User: The target is a VRR-NUC domain-containing protein from Lactobacillales.

Target sequence: MESEHSVQSNIMMELSKSGCTVFRSNAGKVRTYDGRNIVLFPKGTPDLLGFRHADGKMFFVEVKNDIGRLRPDQIRFAKFIRQFPVLYGVARSVDDALEIIEGK

Starting antibody Fv, numbered sequentially along each chain: VH: EVQLVQSGAEVKKPGSSVKVSCKASGGTFRLGRISWVRQAPGQGLEWMGVITSSSGTTNYAQKFQGRVTITADESTSTAYMELSSLRSEDTAVYYCARRAASSLALDSWGQGTLVTVSS VL: NFMLTQPHSVSESPGKTVTISCTRSSGSIDSLYVQWYQQRPGSAPTTVIYEDNLRPSGVPDRFSGSIDSSSNSASLTISGLKTEDEADYYCQSSDSSLNTRVFGGGTKLTVL

Folding the sequences together gives this model.
């Protein structure tokens, strides 16, 4: 059985081979060793983001295992982002991720 | 708008095997995740199993474990379902169905393949 | 594992509203997503609701899906019934322990 982490790593590798630059997002807050909070991406930001080289089109890819449900913050993000001309999708396999970045 | 085209109807004898093909075209060039669902005459839908084409990983319904084999050939964009040790109750229409990205729905279905098991 | 139970048939007049239930026998209905499929005679199924309450492109908004935790059921509601809605309807959910899909038994909708 493939974990979400393993699926994410495989997706990053295959997207990089497919004419994309992809980054792993970090959401929420981290506390520095000197006690300050650094605010990262908002909660609900998809696990992966980047751009397609051919046209510069930005993408967001939410990674889930085969049957995982989206959290409410992820649903709100999806609803928001779909109104813009960027690529967005939920990938539960490498095949899903490739299909998302091959979109219009 | 992925399109799934299945192989033609077959008539089989009890105890034999059948292998149904499902070729994907249009939209993406990737097979992705292909499920097989059957429907006996006048009956409901019955999920048989799935293949994840990128990994070759399969998962079968318990009822068919040991009799069903699902395979995929990415180079021809074709999935296959083989059912062995056929019985008369295996007479059904067999569908392949594909799940699109971002959805759990089986949103692309083949036209169905009638398999008739009779002596 | 679990079963999804649907009424065998329902009927209603054009212009009215019908609700088709889908009751899960064990485990919680709202723990995993529910899909709904429409199948006309001689045709492959098509999706009318996915992930509890979402409509695919091209499905009219008179189709809606809902979850009722208290009765452990999902429902497909079709308002403003048209004769073209006459079909078999199947709910579908997943079994997380077996990693399989489960269909309900199907409901024949007659529009009179």
């Amino acid at each position: 059985m493939e974990s979400e982490h393993s699926v994410q790593s495989n997706i990053m590798m295959e997207l990089s081979k497919s004419g994309c630059t992809v980054f792993r997002s970090n959401a929420g807050k981290v506390r520095t060793y000197d006690g300050r909070n650094i605010v990262l991406f908002p909660k609900g930001t998809p696990d992966l983001l980047g751009f397609r080289h051919a046209d510069g089109k930005m993408f967001f890819v939410e990674v889930k295992n085969d049957i995982g449900r989206l959290r409410p913050d992820q649903i709100r993000f999806a609803k928001f982002i779909r109104q813009f001309p960027v690529l967005y999708g939920v990938a539960r396999s490498v095949d899903d991720a490739l299909e998302i970045i091959e979109g219009k | 708008e992925v399109q799934l085209v299945q192989s033609g109807a077959e008539v089989k004898k009890p105890g034999s095997s059948v292998k149904v093909s499902c070729k994907a075209s249009g939209g993406t060039f990737r097979l992705g995740r292909i499920s097989w669902v059957r429907q006996a005459p006048g009956q409901g839908l019955e999920w048989m199993g799935v293949i994840t084409s990128s990994s070759g990983t399969t998962n079968y319904a318990q009822k068919f474990q040991g009799r069903v084999t699902i395979t995929a050939d990415e180079s021809t964009s074709t999935a296959y379902m083989e059912l062995s040790s056929l019985r008369s109750e295996d007479t059904a229409v067999y569908y392949c169905a594909r799940r699109a990205a971002s959805s759990l729905a089986l949103d692309s279905w083949g036209q169905g393949t009638l398999v008739t098991v009779s002596s | 594992n679990f079963m999804l139970t649907q009424p065998h048939s329902v009927s209603e007049s054009p212009g009215k509203t019908v609700t088709i239930s889908c009751t899960r026998s064990s485990g919680s209905i709202d723990s995993l997503y529910v899909q709904w499929y429409q199948q006309r005679p001689g045709s492959a199924p098509t999706t009318v609701i996915y992930e509890d309450n979402l409509r695919p492109s091209g499905v009219p908004d008179r189709f809606s899906g809902s979850i009722d935790s208290s009765s452990n059921s999902a429902s497909l509601t079709i308002s403003g019934l048209k004769t073209e809605d006459e079909a078999d309807y199947y709910c579908q959910s997943s079994d997380s322990s077996l990693n399989t899909r489960v269909f309900g038994g199907g409901t024949k909708l007659t529009v009179l």

Advisor: Every structure and outcome here reflects a computed view of the interface, not a laboratory measurement.

User: What does heavy S54E do to the starting design?

Advisor: Predicted binding is weaker. Heavy Ser54, in CDR-H2, hydrogen bonds to target Asp95 through both its backbone and its side chain. With glutamate, the antibody has no reliably modelled position on the target. A larger, negative side chain probably makes a poor partner for that aspartate. The starting design remains the template, the best design so far.

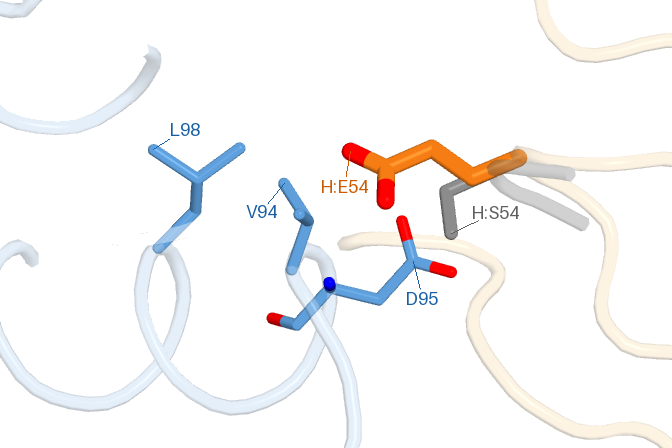
Heavy S54E is laid onto the earlier design's pose, with the old side chain gray, the new one orange, and target Val94, Asp95 and Leu98 blue. Only one of the repeated predictions is pictured each time, with dashes for its possible hydrogen bonds; a bond that most other predictions lack is treated as absent in the text.

User: How does heavy L104F fare?

Advisor: Predicted affinity falls. Heavy Leu104, in CDR-H3, rests against target Arg92. A rigid aromatic ring may fit there less well than leucine, but this candidate's placement is too uncertain to show what changes.

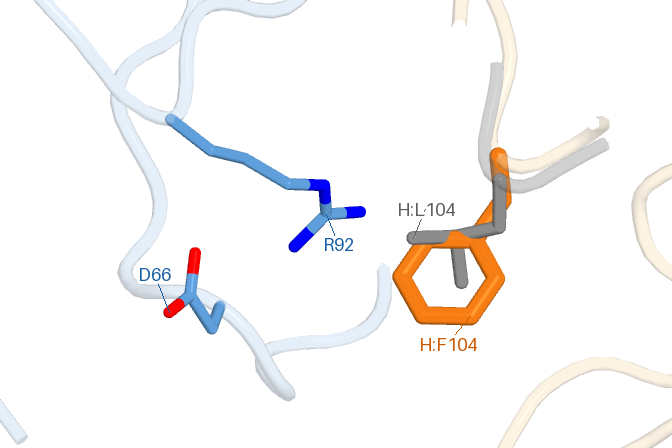
Heavy L104F is shown with target Asp66 and Arg92.

User: What about heavy S54G?

Advisor: This candidate is expected to be a weaker binder. Glycine removes the hydroxyl that bonds to target Asp95, and no dependable pose emerges. Since both a larger and a smaller residue lose ground, serine's short polar side chain seems to matter in itself.

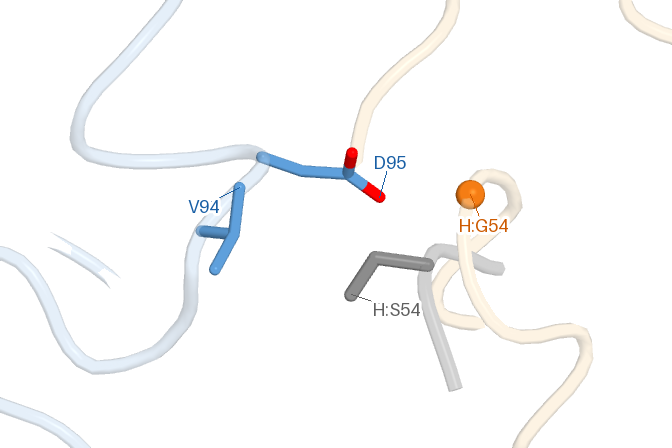
Heavy S54G appears beside target Val94 and Asp95.

User: What happens with heavy A100R?

Advisor: Predicted affinity rises, and this candidate becomes the template. Heavy Ala100, in CDR-H3, only grazes target Glu99, and arginine does the same, so direct contacts don't explain the gain. Added positive charge may suit the acidic target helix that carries Asp95, Asp96, Glu99 and Glu102.

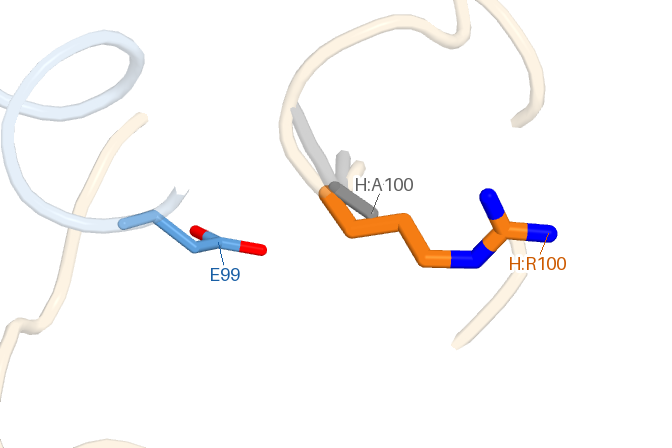
Heavy A100R is drawn with target Glu99.

User: And heavy F29K on that template?

Advisor: Predicted binding is stronger. Heavy Phe29, in CDR-H1, has no consistent contact with the target, whereas lysine lies against target Glu102. No salt bridge is modelled for it, though a flexible, positive side chain plausibly suits this acidic surface. The substitution is carried forward with heavy A100R.

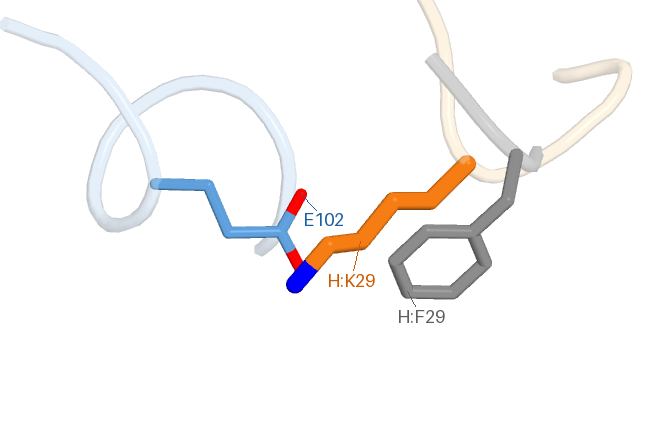
Heavy F29K is shown alongside target Glu102.

User: What does light L32N do?

Advisor: It is computed to be favorable and joins the template. Light Leu32, in CDR-L1, sits against target Ile67, while asparagine only brushes target Ile67 and Arg69. Elsewhere, light Arg101 in CDR-L3 gains a salt bridge to target Asp66. The smaller, polar residue may let the light chain settle differently against this target loop, trading a hydrophobic contact for a charge pair.

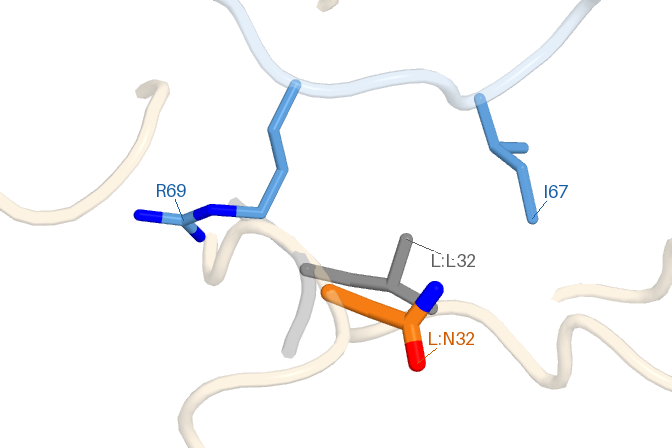
Light L32N appears with target Ile67 and Arg69.

User: How does light R101Q compare?

Advisor: Predicted affinity falls. Glutamine gives up light Arg101's salt bridge to target Asp66 and makes only glancing contact with target Ile67. Heavy Ser54 gains contact with target Val94, but heavy Lys29 loses its contact with target Glu102. A neutral amide apparently cannot stand in for arginine's charged group, so the template keeps arginine.

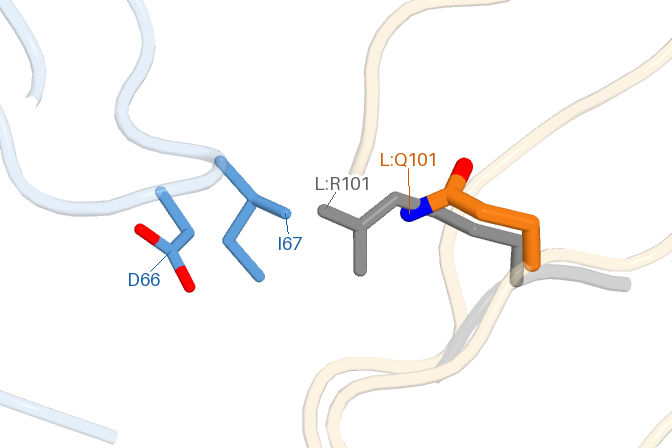
Light R101Q is drawn with target Asp66 and Ile67.

User: And light R101K?

Advisor: Predicted binding is weaker. Lysine keeps the positive charge, yet the salt bridge to target Asp66 disappears, leaving a faint touch on target Ile67. Charge alone therefore seems insufficient. Arginine's longer reach and flat, hydrogen-bonding guanidinium group may be what the pairing needs.

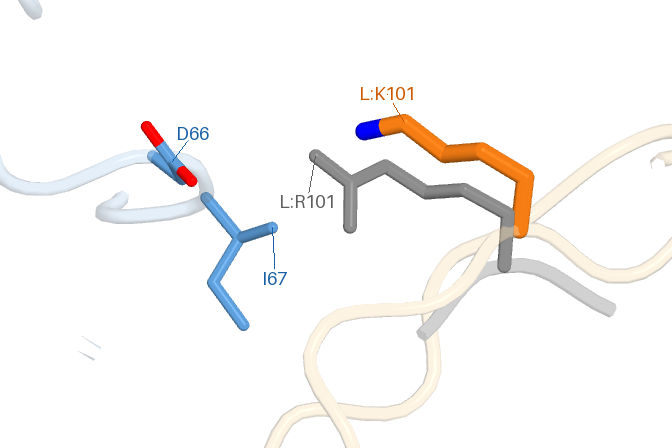
Light R101K is shown near target Asp66 and Ile67.

User: What is the result for heavy S102F?

Advisor: It is predicted to be severely damaging. Heavy Ser102, in CDR-H3, bonds backbone to backbone with Val90 on a target strand, and its hydroxyl also bonds to that residue's backbone. Phenylalanine loses these bonds and merely skims target Val90 and Glu99. Heavy Ala101 also loses its backbone bond to target Glu99 and its packing against target Ile100, while heavy Lys29 leaves target Glu102. The bulky ring probably keeps the loop from seating.

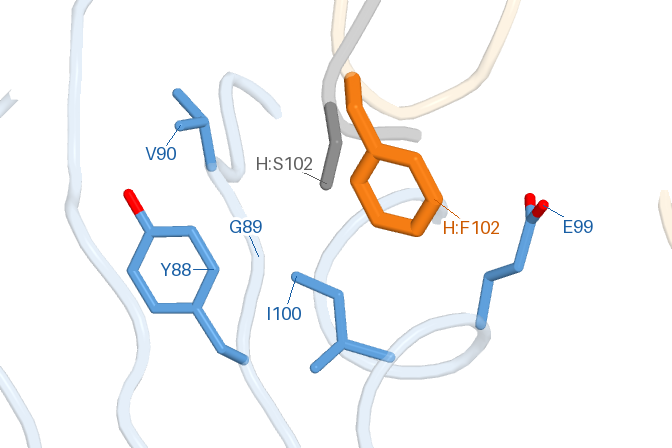
Heavy S102F appears among target Tyr88, Gly89, Val90, Glu99 and Ile100.

User: What about heavy A101N?

Advisor: Predicted affinity falls sharply. Heavy Ala101 nestles against target Asp96, Glu99 and Ile100. Asparagine retains the backbone hydrogen bond to Glu99 but loses that packing. Neighboring heavy Ser102 gains contact with target Val90 and Asp96 and a backbone bond to target Arg92, but loses its backbone pairing with Val90. The larger side chain appears to shift the loop, and the new contacts don't seem to compensate.

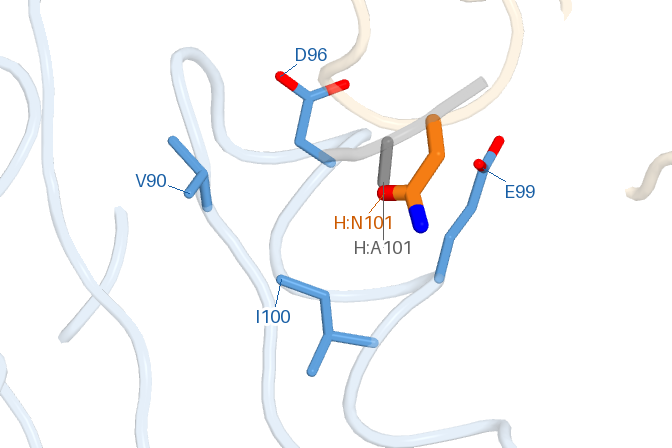
Heavy A101N is shown with target Val90, Asp96, Glu99 and Ile100.

User: How does heavy R30Y turn out?

Advisor: It is computed to be unfavorable. Heavy Arg30, in CDR-H1, leans on target Leu98 and forms a salt bridge with target Glu102. Tyrosine packs against both and hydrogen bonds to Glu102. Heavy Thr28 also gains contact with target Glu99, and the backbone of heavy Ser53 bonds to target Asp95. Even together, these additions seem worth less than the lost charge pair.

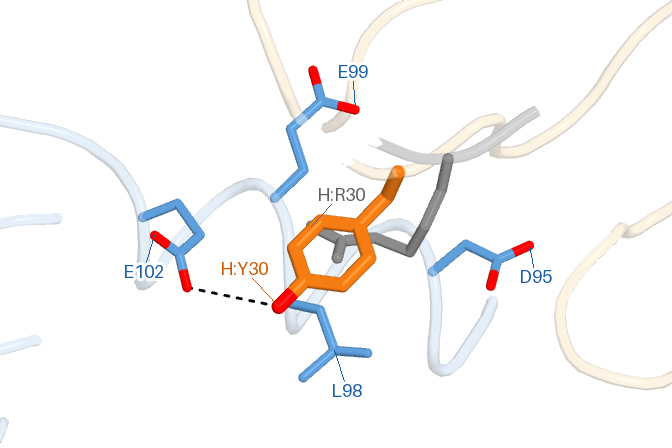
Heavy R30Y is drawn beside target Asp95, Leu98, Glu99 and Glu102.

User: What does heavy G32E do?

Advisor: This candidate is expected to be a much weaker binder. Heavy Gly32, in CDR-H1, lightly touches target Asp95, and with glutamate the complex cannot be modelled with confidence. Crowding, repulsion from the acidic helix or loss of glycine's backbone flexibility could each contribute.

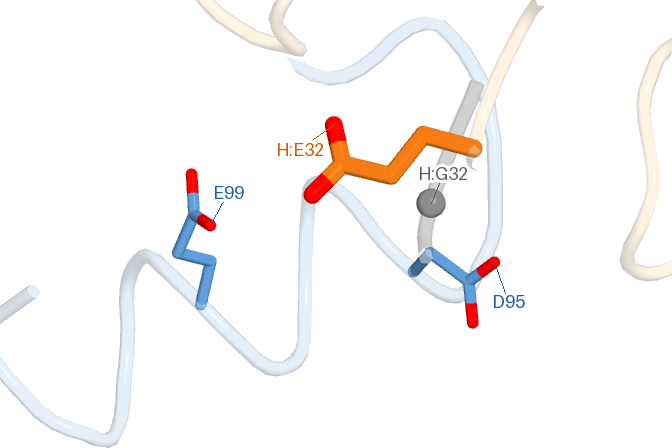
Heavy G32E appears with target Asp95 and Glu99.

User: And heavy A101W?

Advisor: Predicted binding is far weaker. Tryptophan keeps alanine's packing against target Glu99 and Ile100 and reaches target Gly89, but gives up the Asp96 contact and the backbone bond to Glu99. Heavy Ser102 also loses its hydrogen bonds to target Val90. As with asparagine, extra bulk seems to pry the neighboring serine away from the strand.

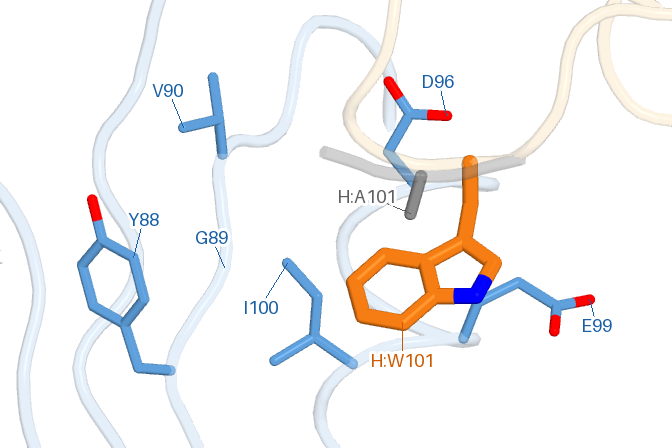
Heavy A101W is shown among target Tyr88, Gly89, Val90, Asp96, Glu99 and Ile100.

User: What happens with heavy S102R?

Advisor: Predicted affinity falls steeply. The template's serine bonds to the backbone of target Val90, whereas the arginine candidate has no trustworthy pose. Taken with phenylalanine, this suggests that the site needs a small hydrogen-bonding residue, however useful positive charge is nearby.

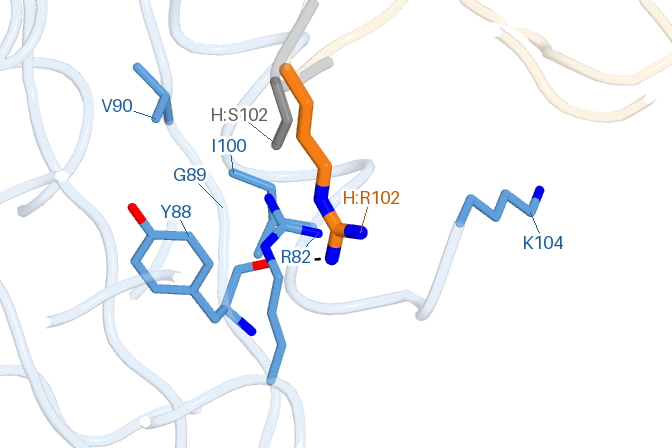
Heavy S102R is drawn with target Arg82, Tyr88, Gly89, Val90, Ile100 and Lys104.

User: How does heavy A101K fare?

Advisor: It is computed to be strongly unfavorable. Alanine's snug packing and backbone bond give way to marginal contact with target Asp96 and Glu99, despite lysine's complementary charge. Heavy Ser102 picks up a backbone bond to target Arg92 and contact with Asp96, but loses its backbone pairing with target Val90. Asparagine, tryptophan and lysine all break that pairing, which points to size as the shared problem.

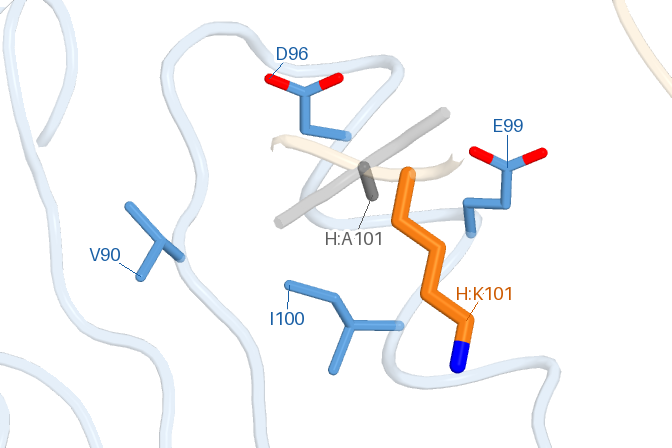
Heavy A101K appears beside target Val90, Asp96, Glu99 and Ile100.

User: What about heavy R30L?

Advisor: Predicted binding is weaker. Leucine preserves arginine's contact with target Leu98 but cannot form the salt bridge to target Glu102. As with tyrosine, packing without the charge appears to fall short.

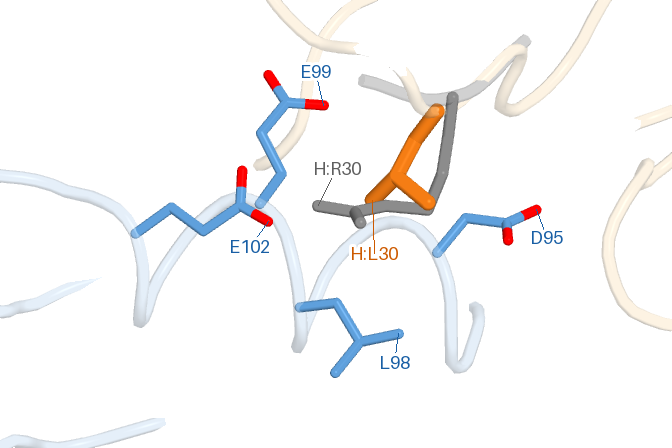
Heavy R30L is shown with target Asp95, Leu98, Glu99 and Glu102.

User: And light R101V?

Advisor: It is predicted to be highly damaging. The salt bridge to target Asp66 disappears, and valine finds no lasting contact. Heavy Lys29 loses contact with target Glu102, and heavy Ala101 loses its backbone bond to target Glu99 and its packing against target Ile100. Like glutamine and lysine, valine fails to replace arginine's pairing, and its short, branched shape may unsettle the wider interface further.

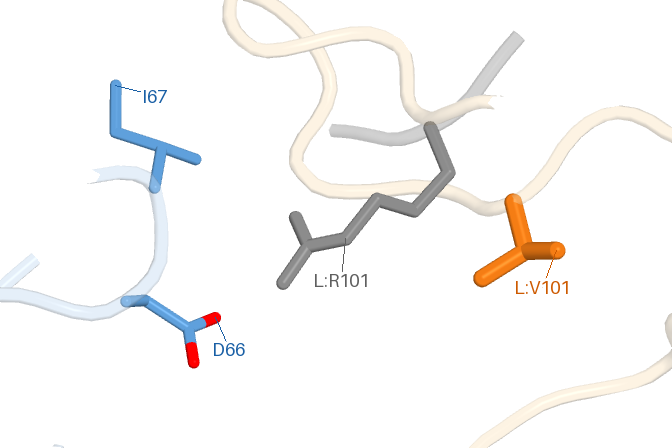
Light R101V is drawn near target Asp66 and Ile67.

User: Which design comes out best overall?

Advisor: It is the template carrying heavy F29K + heavy A100R + light L32N. It is expected to be a much stronger binder than the starting design, and its interface is modelled with confidence.

Its sequence is: VH: EVQLVQSGAEVKKPGSSVKVSCKASGGTKRLGRISWVRQAPGQGLEWMGVITSSSGTTNYAQKFQGRVTITADESTSTAYMELSSLRSEDTAVYYCARRRASSLALDSWGQGTLVTVSS VL: NFMLTQPHSVSESPGKTVTISCTRSSGSIDSNYVQWYQQRPGSAPTTVIYEDNLRPSGVPDRFSGSIDSSSNSASLTISGLKTEDEADYYCQSSDSSLNTRVFGGGTKLTVL

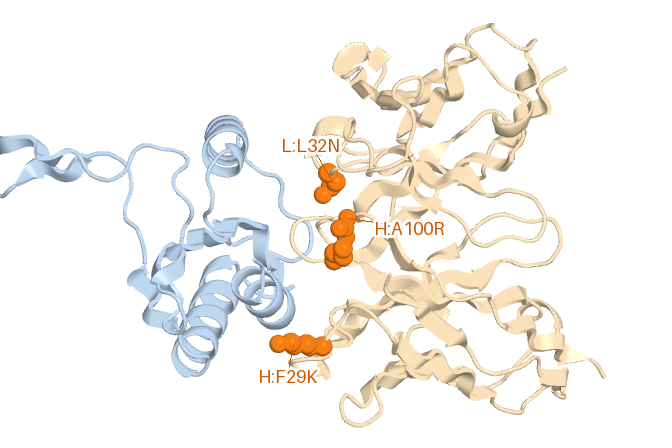
The whole final complex shows the target in pale blue and the binder in pale orange, with the side chains of heavy F29K + heavy A100R + light L32N as orange spheres.

User: What does this target want from a binder?

Advisor: The predictions favor a close-fitting CDR-H3 surrounded by positive charge. Heavy Ala101 and Ser102 do best small, with alanine against the target helix and serine bonded to the backbone of target Val90. Serine is also preferred at heavy 54, facing target Asp95, and leucine at heavy 104, against target Arg92.

Arginine is favored at heavy 30 and light 101, for salt bridges to target Glu102 and Asp66 respectively. Heavy Lys29 and Arg100 add positive charge near the acidic helix, and polar light Asn32 is preferred to leucine. The model also pairs heavy Arg33, Arg98 and Arg99 with target Asp66, Glu99 and Asp96 respectively, and sets light Tyr33 and Asp52 against target Arg69, though no candidate tests those positions.

The predictions argue against bulk at heavy 101 or 102, glutamate at heavy 32 or 54, and replacing heavy Arg30 or light Arg101, even when the replacement adds contacts or keeps the charge.